# Side-chain replacements in a nanobody against a YjbQ family protein

The target is a YjbQ family protein. Its site combines a loop bearing leucines, an arginine and a tryptophan with neighbouring helices and strands that carry acidic and basic side chains.

Target sequence: MLRSIKVRTSKEFEIVDITDEVEKIVRESNVKSGLVVVFTRHTTTALTINENESGLKRDLEELLGKLVPKGMGYMHDRIDNNAHSHLRGILIGPSLTIPVEDGRLLLGTWQSILFIELDGPRTREVYVKVCEC

Starting nanobody: QVQLVESGGGLVQAGGSLRLSCAASGFISGIKIMAWFRRAPGKEREFVAAIRVFSGQTFYTDSVKGRFTISRDHAKNTVSLQMNSLRPEDTAVYYCAAYVLDPSSNSTVDYWGQGTRVTVSA

Predicted starting complex, target first:
């Protein structure tokens, strides 16, 4: 089963918790045991799983700013002025694979599915594929 | 915006059972996780059990697995902790917590009850 989630971002950098939307899609699939793939096709976005805590999200933004600062003479900036957004996306990754057991996502207590906007504001689309196995 | 009230604490003999209850009121539609924590005398507060509201998935710290069961009554907006085979080391003040997604900040905010005392005598 394949579905998509529309995410409207309002800032240049923004972390959006999409856990409930993914859980809803898994429940609607009626898959009891299998896998979920969460995938972004936008090259200036990323996906991760961690705690949806405001301090941690601020720390992540600061870390990315230190590792991949804007305007460091990147070759991609000759095309678009956003190489830092692409590189940050490459570092984090575009997909998640999450087991489904007993009809539920196999998430730890504090885990949230986090969609990361790296070059907003924009309307984005995140794909969710549910497979029985 | 979320109020939590615990009940069911008391004195019990080792090997006995006790059922804690936590009633939630206020902005309950935003609650994502209900949890129990405990603080023993002279120790830091520690995680005991949690339930993810949407999925119903449950989690336990290792020392209580197989002895404690967390459950939720959606109709009454309560979460319960059934505690069986109690040991003296389970003696603590037990706190209910709710983790609420705040739509204005898009971040999770935690709310806490006042606690209920559980004493397990040898």

All structures and binding effects described here are computed, and none is measured. Residues are numbered sequentially along each chain, not by an antibody scheme. Each mutant is built on and compared with the baseline, the best design up to that point.

## Phe59Trp

Q: Binder Phe59, in CDR2, rests against target Leu107, Gly108 and Thr109. What does the larger ring of tryptophan do here?

A: Predicted binding is weaker, so the start remains the baseline. The mutant has no reliable pose, but the extra bulk may fit poorly against the target loop.

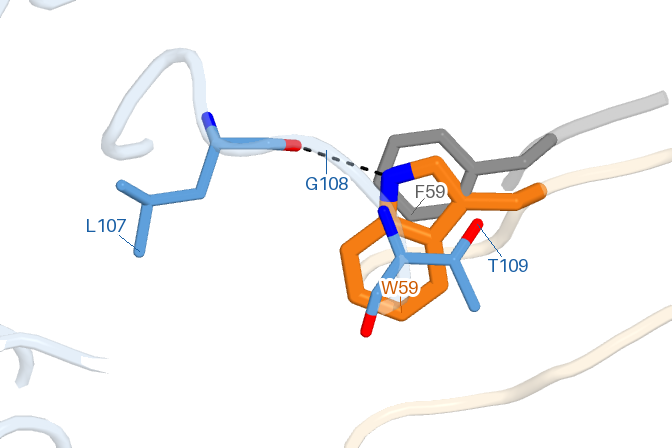
Phe59Trp, with the old side chain in gray, the new one in orange and target Leu107, Gly108 and Thr109 in blue. Each close-up shows one of several predicted models, with close polar atoms joined by dashes; some don't hold up in repeat predictions, and the text doesn't count them.

## Lys32Arg and Gln57Leu

Q: Binder Lys32, in CDR1, forms a salt bridge with target Asp20. Binder Gln57, in CDR2, touches target Arg104 and hydrogen-bonds to the Leu105 backbone. How do arginine and leucine, respectively, compare?

A: Together they make predicted binding stronger, and both enter the baseline. Arg32 pairs with target Asp17 as well as Asp20, while Leu57 loses the hydrogen bond and lies against target Arg104 and Leu106. Broader charge pairing and added nonpolar contact could each help, but their effects cannot be separated.

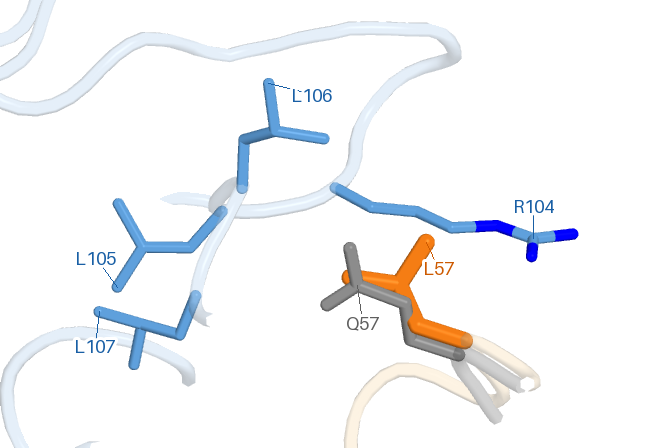
Gln57Leu beside target Arg104, Leu105, Leu106 and Leu107.

## Ser55Asp

Q: Binder Ser55, in CDR2, sits against target Arg104. What follows when it becomes a negatively charged aspartate?

A: Predicted binding is much weaker, and serine stays. No dependable pose emerges. Target Glu23 is also nearby, so repulsion may outweigh any attraction to the arginine.

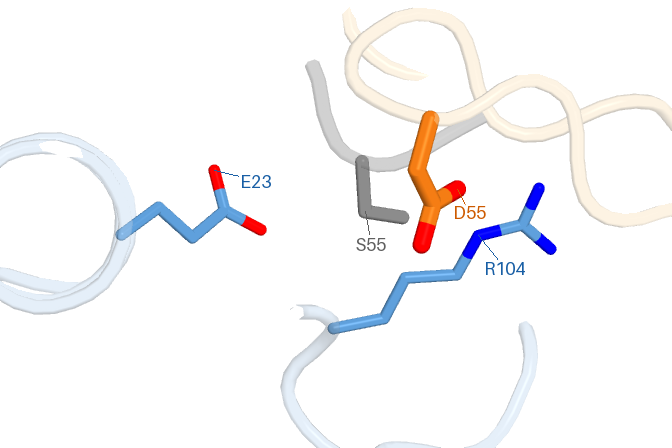
Ser55Asp near target Glu23 and Arg104.

## Arg32Thr and Ser107Tyr

Q: Binder Arg32 pairs with target Asp17 and Asp20. In CDR3, Ser107 touches target Ser54 and hydrogen-bonds to target Lys57. What happens with threonine at 32 and tyrosine at 107?

A: This mutant is expected to bind much more weakly, and neither replacement is kept. It cannot be placed with confidence. Lost salt bridges, crowding by tyrosine or both could be responsible.

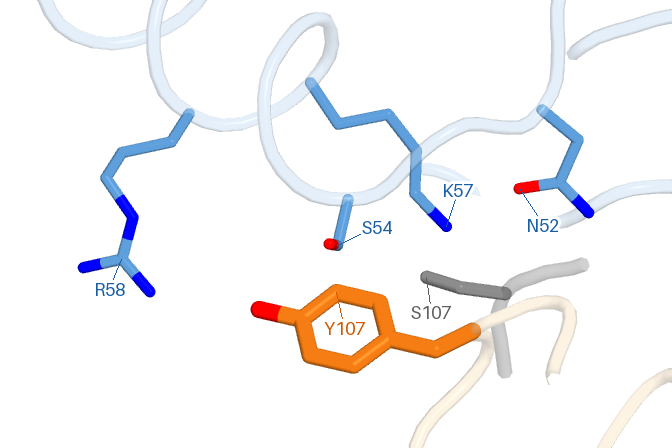
Ser107Tyr among target Asn52, Ser54, Lys57 and Arg58.

## Phe59Ser

Q: In the baseline, binder Phe59 covers target Gly108 and Thr109. How does a small, polar serine fare?

A: Computed binding is far weaker, so phenylalanine remains. The pose is uncertain, but serine probably cannot replace the broad face that the ring lays against the loop.

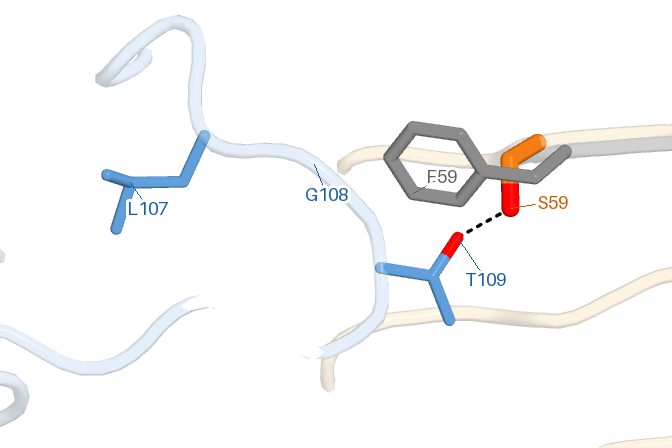
Phe59Ser beside target Leu107, Gly108 and Thr109.

## Leu57Arg

Q: Binder Leu57 contacts target Arg104 and Leu106. What is the effect of arginine here?

A: The result is much weaker predicted binding, and the baseline is unchanged. With no trustworthy pose, one plausible reading is that arginine sacrifices nonpolar contact and brings a like charge close to target Arg104.

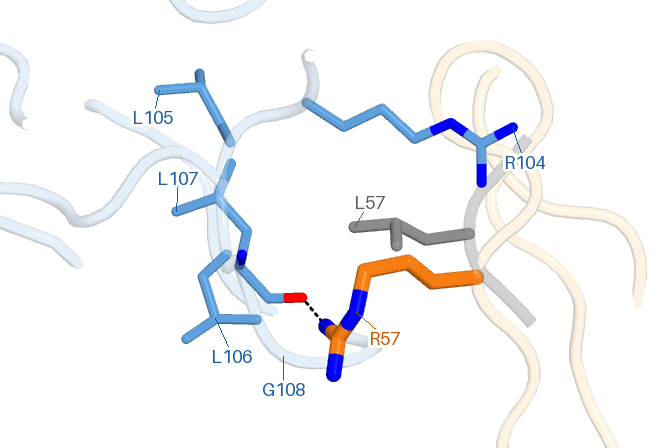
Leu57Arg alongside the target loop from Arg104 to Gly108.

## Ser55Gln and Leu57His

Q: Binder Ser55 and Leu57 both touch target Arg104, and the leucine also meets target Leu106. What if they become glutamine and histidine?

A: Modelled binding is much weaker, and the pair is dropped. Gln55 contacts target Glu23 and Arg104. His57 hydrogen-bonds to the target Leu105 backbone and still meets Leu106, but leaves Arg104. Elsewhere, binder Asn106 loses its hydrogen bond to the target Ile15 backbone. The nanobody may have shifted, though neither replacement can be singled out.

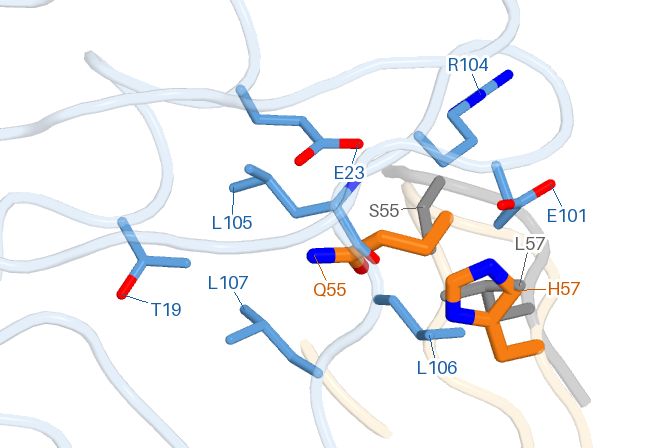
Ser55Gln and Leu57His with nearby target residues, including Glu23, Arg104, Leu105 and Leu106.

## Leu57Lys

Q: How does a flexible, charged lysine compare with binder Leu57, which lies on target Arg104 and Leu106?

A: Lysine gives far weaker predicted binding and no credible pose, so leucine is retained. The parallel with arginine suggests that positive charge is unwelcome beside target Arg104.

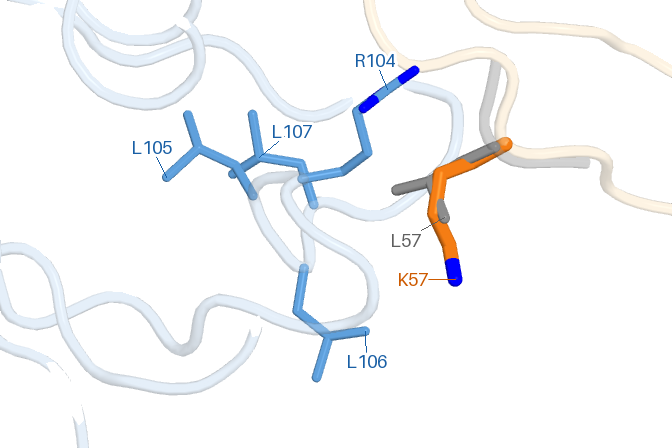
Leu57Lys near target Arg104, Leu105, Leu106 and Leu107.

## Ser105Thr

Q: Binder Ser105, in CDR3, only grazes target Lys57. What comes of adding a methyl group to make threonine?

A: Predicted binding is much stronger, and Thr105 joins the baseline. It too makes only glancing contact with target Lys57, while binder Arg32 gains a hydrogen bond to target Thr19. The local contacts do not explain so large an effect; the branched side chain might influence the shape of CDR3.

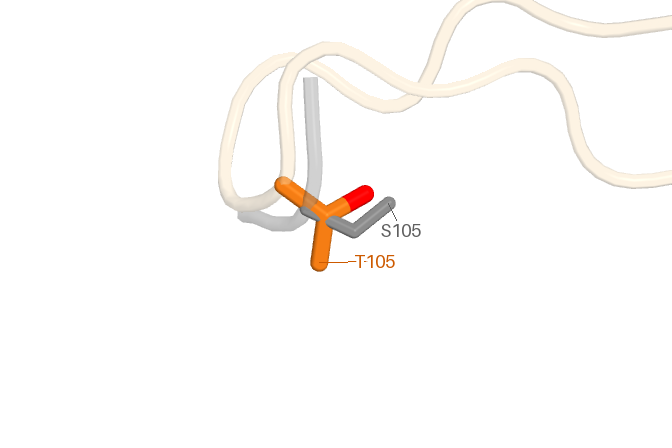
Ser105Thr, with no target residue near enough to be drawn.

## Arg32His

Q: Binder Arg32 now touches and hydrogen-bonds to target Thr19, besides pairing with Asp17 and Asp20. How does histidine perform in its place?

A: Binding is predicted to be much weaker, and arginine stays. The pose is unresolved, but histidine, shorter and mostly neutral, is unlikely to sustain the salt bridges.

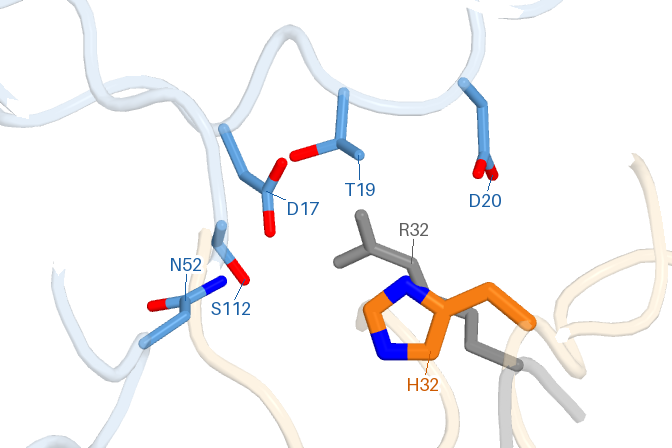
Arg32His among target Asp17, Thr19, Asp20, Asn52 and Ser112.

## Leu101Trp

Q: Binder Leu101, in CDR3, lightly brushes target Asp17, Asp20 and Asn52. What does tryptophan change?

A: Computed binding is weaker, so the baseline keeps leucine. Trp101 rests on target Asp17, and binder Arg52 gains a salt bridge with target Glu23. However, hydrogen bonds from binder Arg32, Asn106 and Ser107 to target Thr19, Asn52 and Lys57, respectively, disappear. The large ring may disturb its polar neighbours.

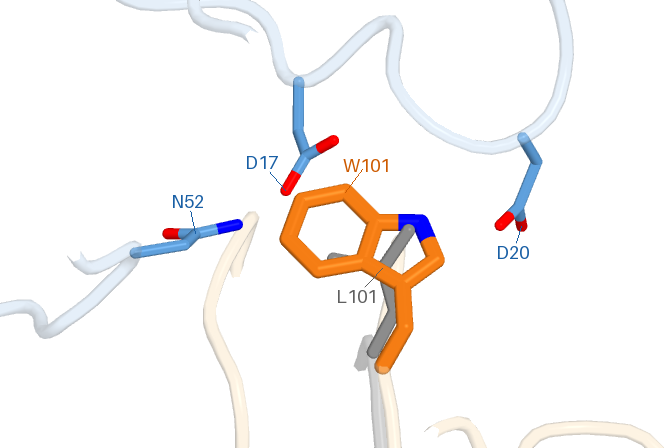
Leu101Trp near target Asp17, Asp20 and Asn52.

## Phe59Tyr

Q: Binder Phe59 lies over target Gly108 and Thr109. What happens when its ring gains a hydroxyl?

A: Predicted binding becomes weaker, and tyrosine is set aside. Tyr59 preserves those contacts and adds a hydrogen bond to the target Leu107 backbone, so the contacts alone do not account for the loss. Stripping water from the hydroxyl may cost more than the bond returns.

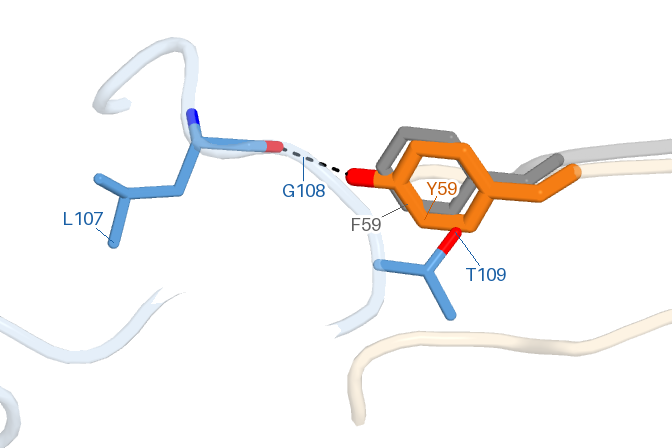
Phe59Tyr beside target Leu107, Gly108 and Thr109.

## Arg32Thr

Q: Binder Arg32 engages target Asp17, Thr19 and Asp20. What does threonine do as the sole replacement?

A: It leaves predicted binding far weaker, without a convincing pose, and is not kept. A short, neutral side chain presumably forfeits the salt bridges. This could suffice to explain the earlier mutant with Ser107Tyr, leaving tyrosine's own effect unknown.

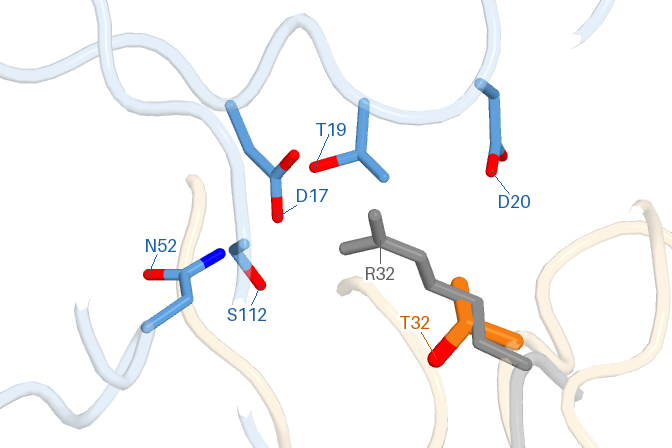
Arg32Thr among target Asp17, Thr19, Asp20, Asn52 and Ser112.

## Arg32Asp and Ile33Thr

Q: Binder Arg32 meets target Asp17, Thr19 and Asp20, while its CDR1 neighbour Ile33 leans on target Trp110. How do aspartate at 32 and threonine at 33 fare?

A: Much weaker binding is predicted, and the baseline stands. No reliable pose is available. Aspartate probably repels the acidic patch, and threonine offers the tryptophan less nonpolar surface, but their shares of the loss are unknown.

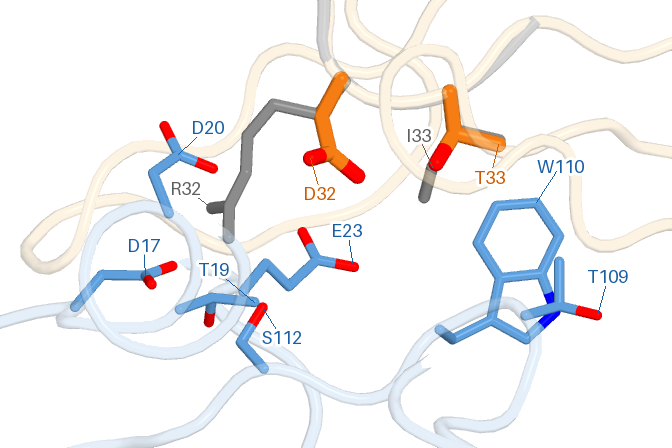
Arg32Asp and Ile33Thr laid onto the baseline's pose, near target residues including Asp17, Asp20 and Trp110.

## Thr108Ile

Q: Binder Thr108, in CDR3, hydrogen-bonds to the backbone of target Asn52 through its own backbone and its hydroxyl. What is the effect of isoleucine?

A: Predicted binding is stronger, making this mutant the baseline. Ile108 keeps the backbone bond and trades the hydroxyl's bond for packing against target Asn52, which may suit this spot better. Binder Arg32 loses its hydrogen bond to target Thr19, suggesting that this bond is dispensable.

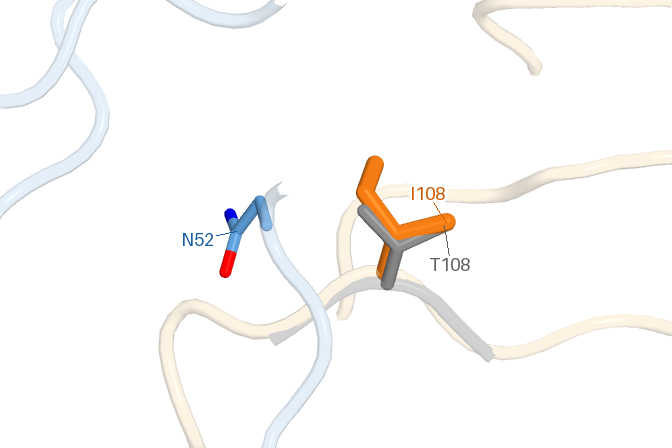
Thr108Ile beside target Asn52.

## The best design

The best design carries Lys32Arg, Gln57Leu, Ser105Thr and Thr108Ile. Its predicted binding is much stronger than the start's, and its interface is modelled with confidence.

Final sequence: QVQLVESGGGLVQAGGSLRLSCAASGFISGIRIMAWFRRAPGKEREFVAAIRVFSGLTFYTDSVKGRFTISRDHAKNTVSLQMNSLRPEDTAVYYCAAYVLDPSTNSIVDYWGQGTRVTVSA

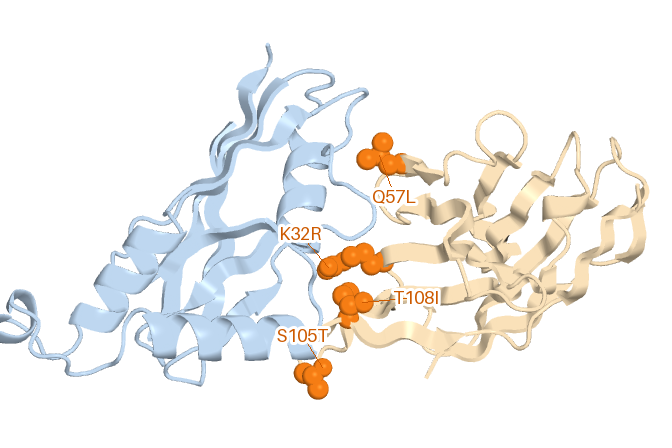
The final complex, with the target in pale blue, the binder in pale orange and side chains that differ from the start as orange spheres.

## What this target wants from a binder

The predictions favor a long, positive side chain at binder position 32, where arginine spans target Asp17 and Asp20. Along the target loop, they favor a small, neutral serine at binder position 55, nonpolar leucine at 57 and phenylalanine's plain ring at 59. In CDR3, they prefer leucine at 101, threonine at 105 and isoleucine at 108.

The modelled interface also rests on binder Ile33, Phe37, Phe47 and Tyr99 around target Trp110, and on binder Phe54 against target Glu23, Lys24 and Arg27. Binder Arg52 and Asn106 hydrogen-bond to the target backbone, and binder Ser107 to target Lys57. None of these is replaced alone, so their roles are inferred from contacts.

The predictions disfavor short, neutral or acidic residues at binder position 32, aspartate at 55, positive charge at 57, serine, tyrosine or tryptophan at 59, and tryptophan at 101. An added hydrogen bond or salt bridge does not by itself ensure stronger predicted binding.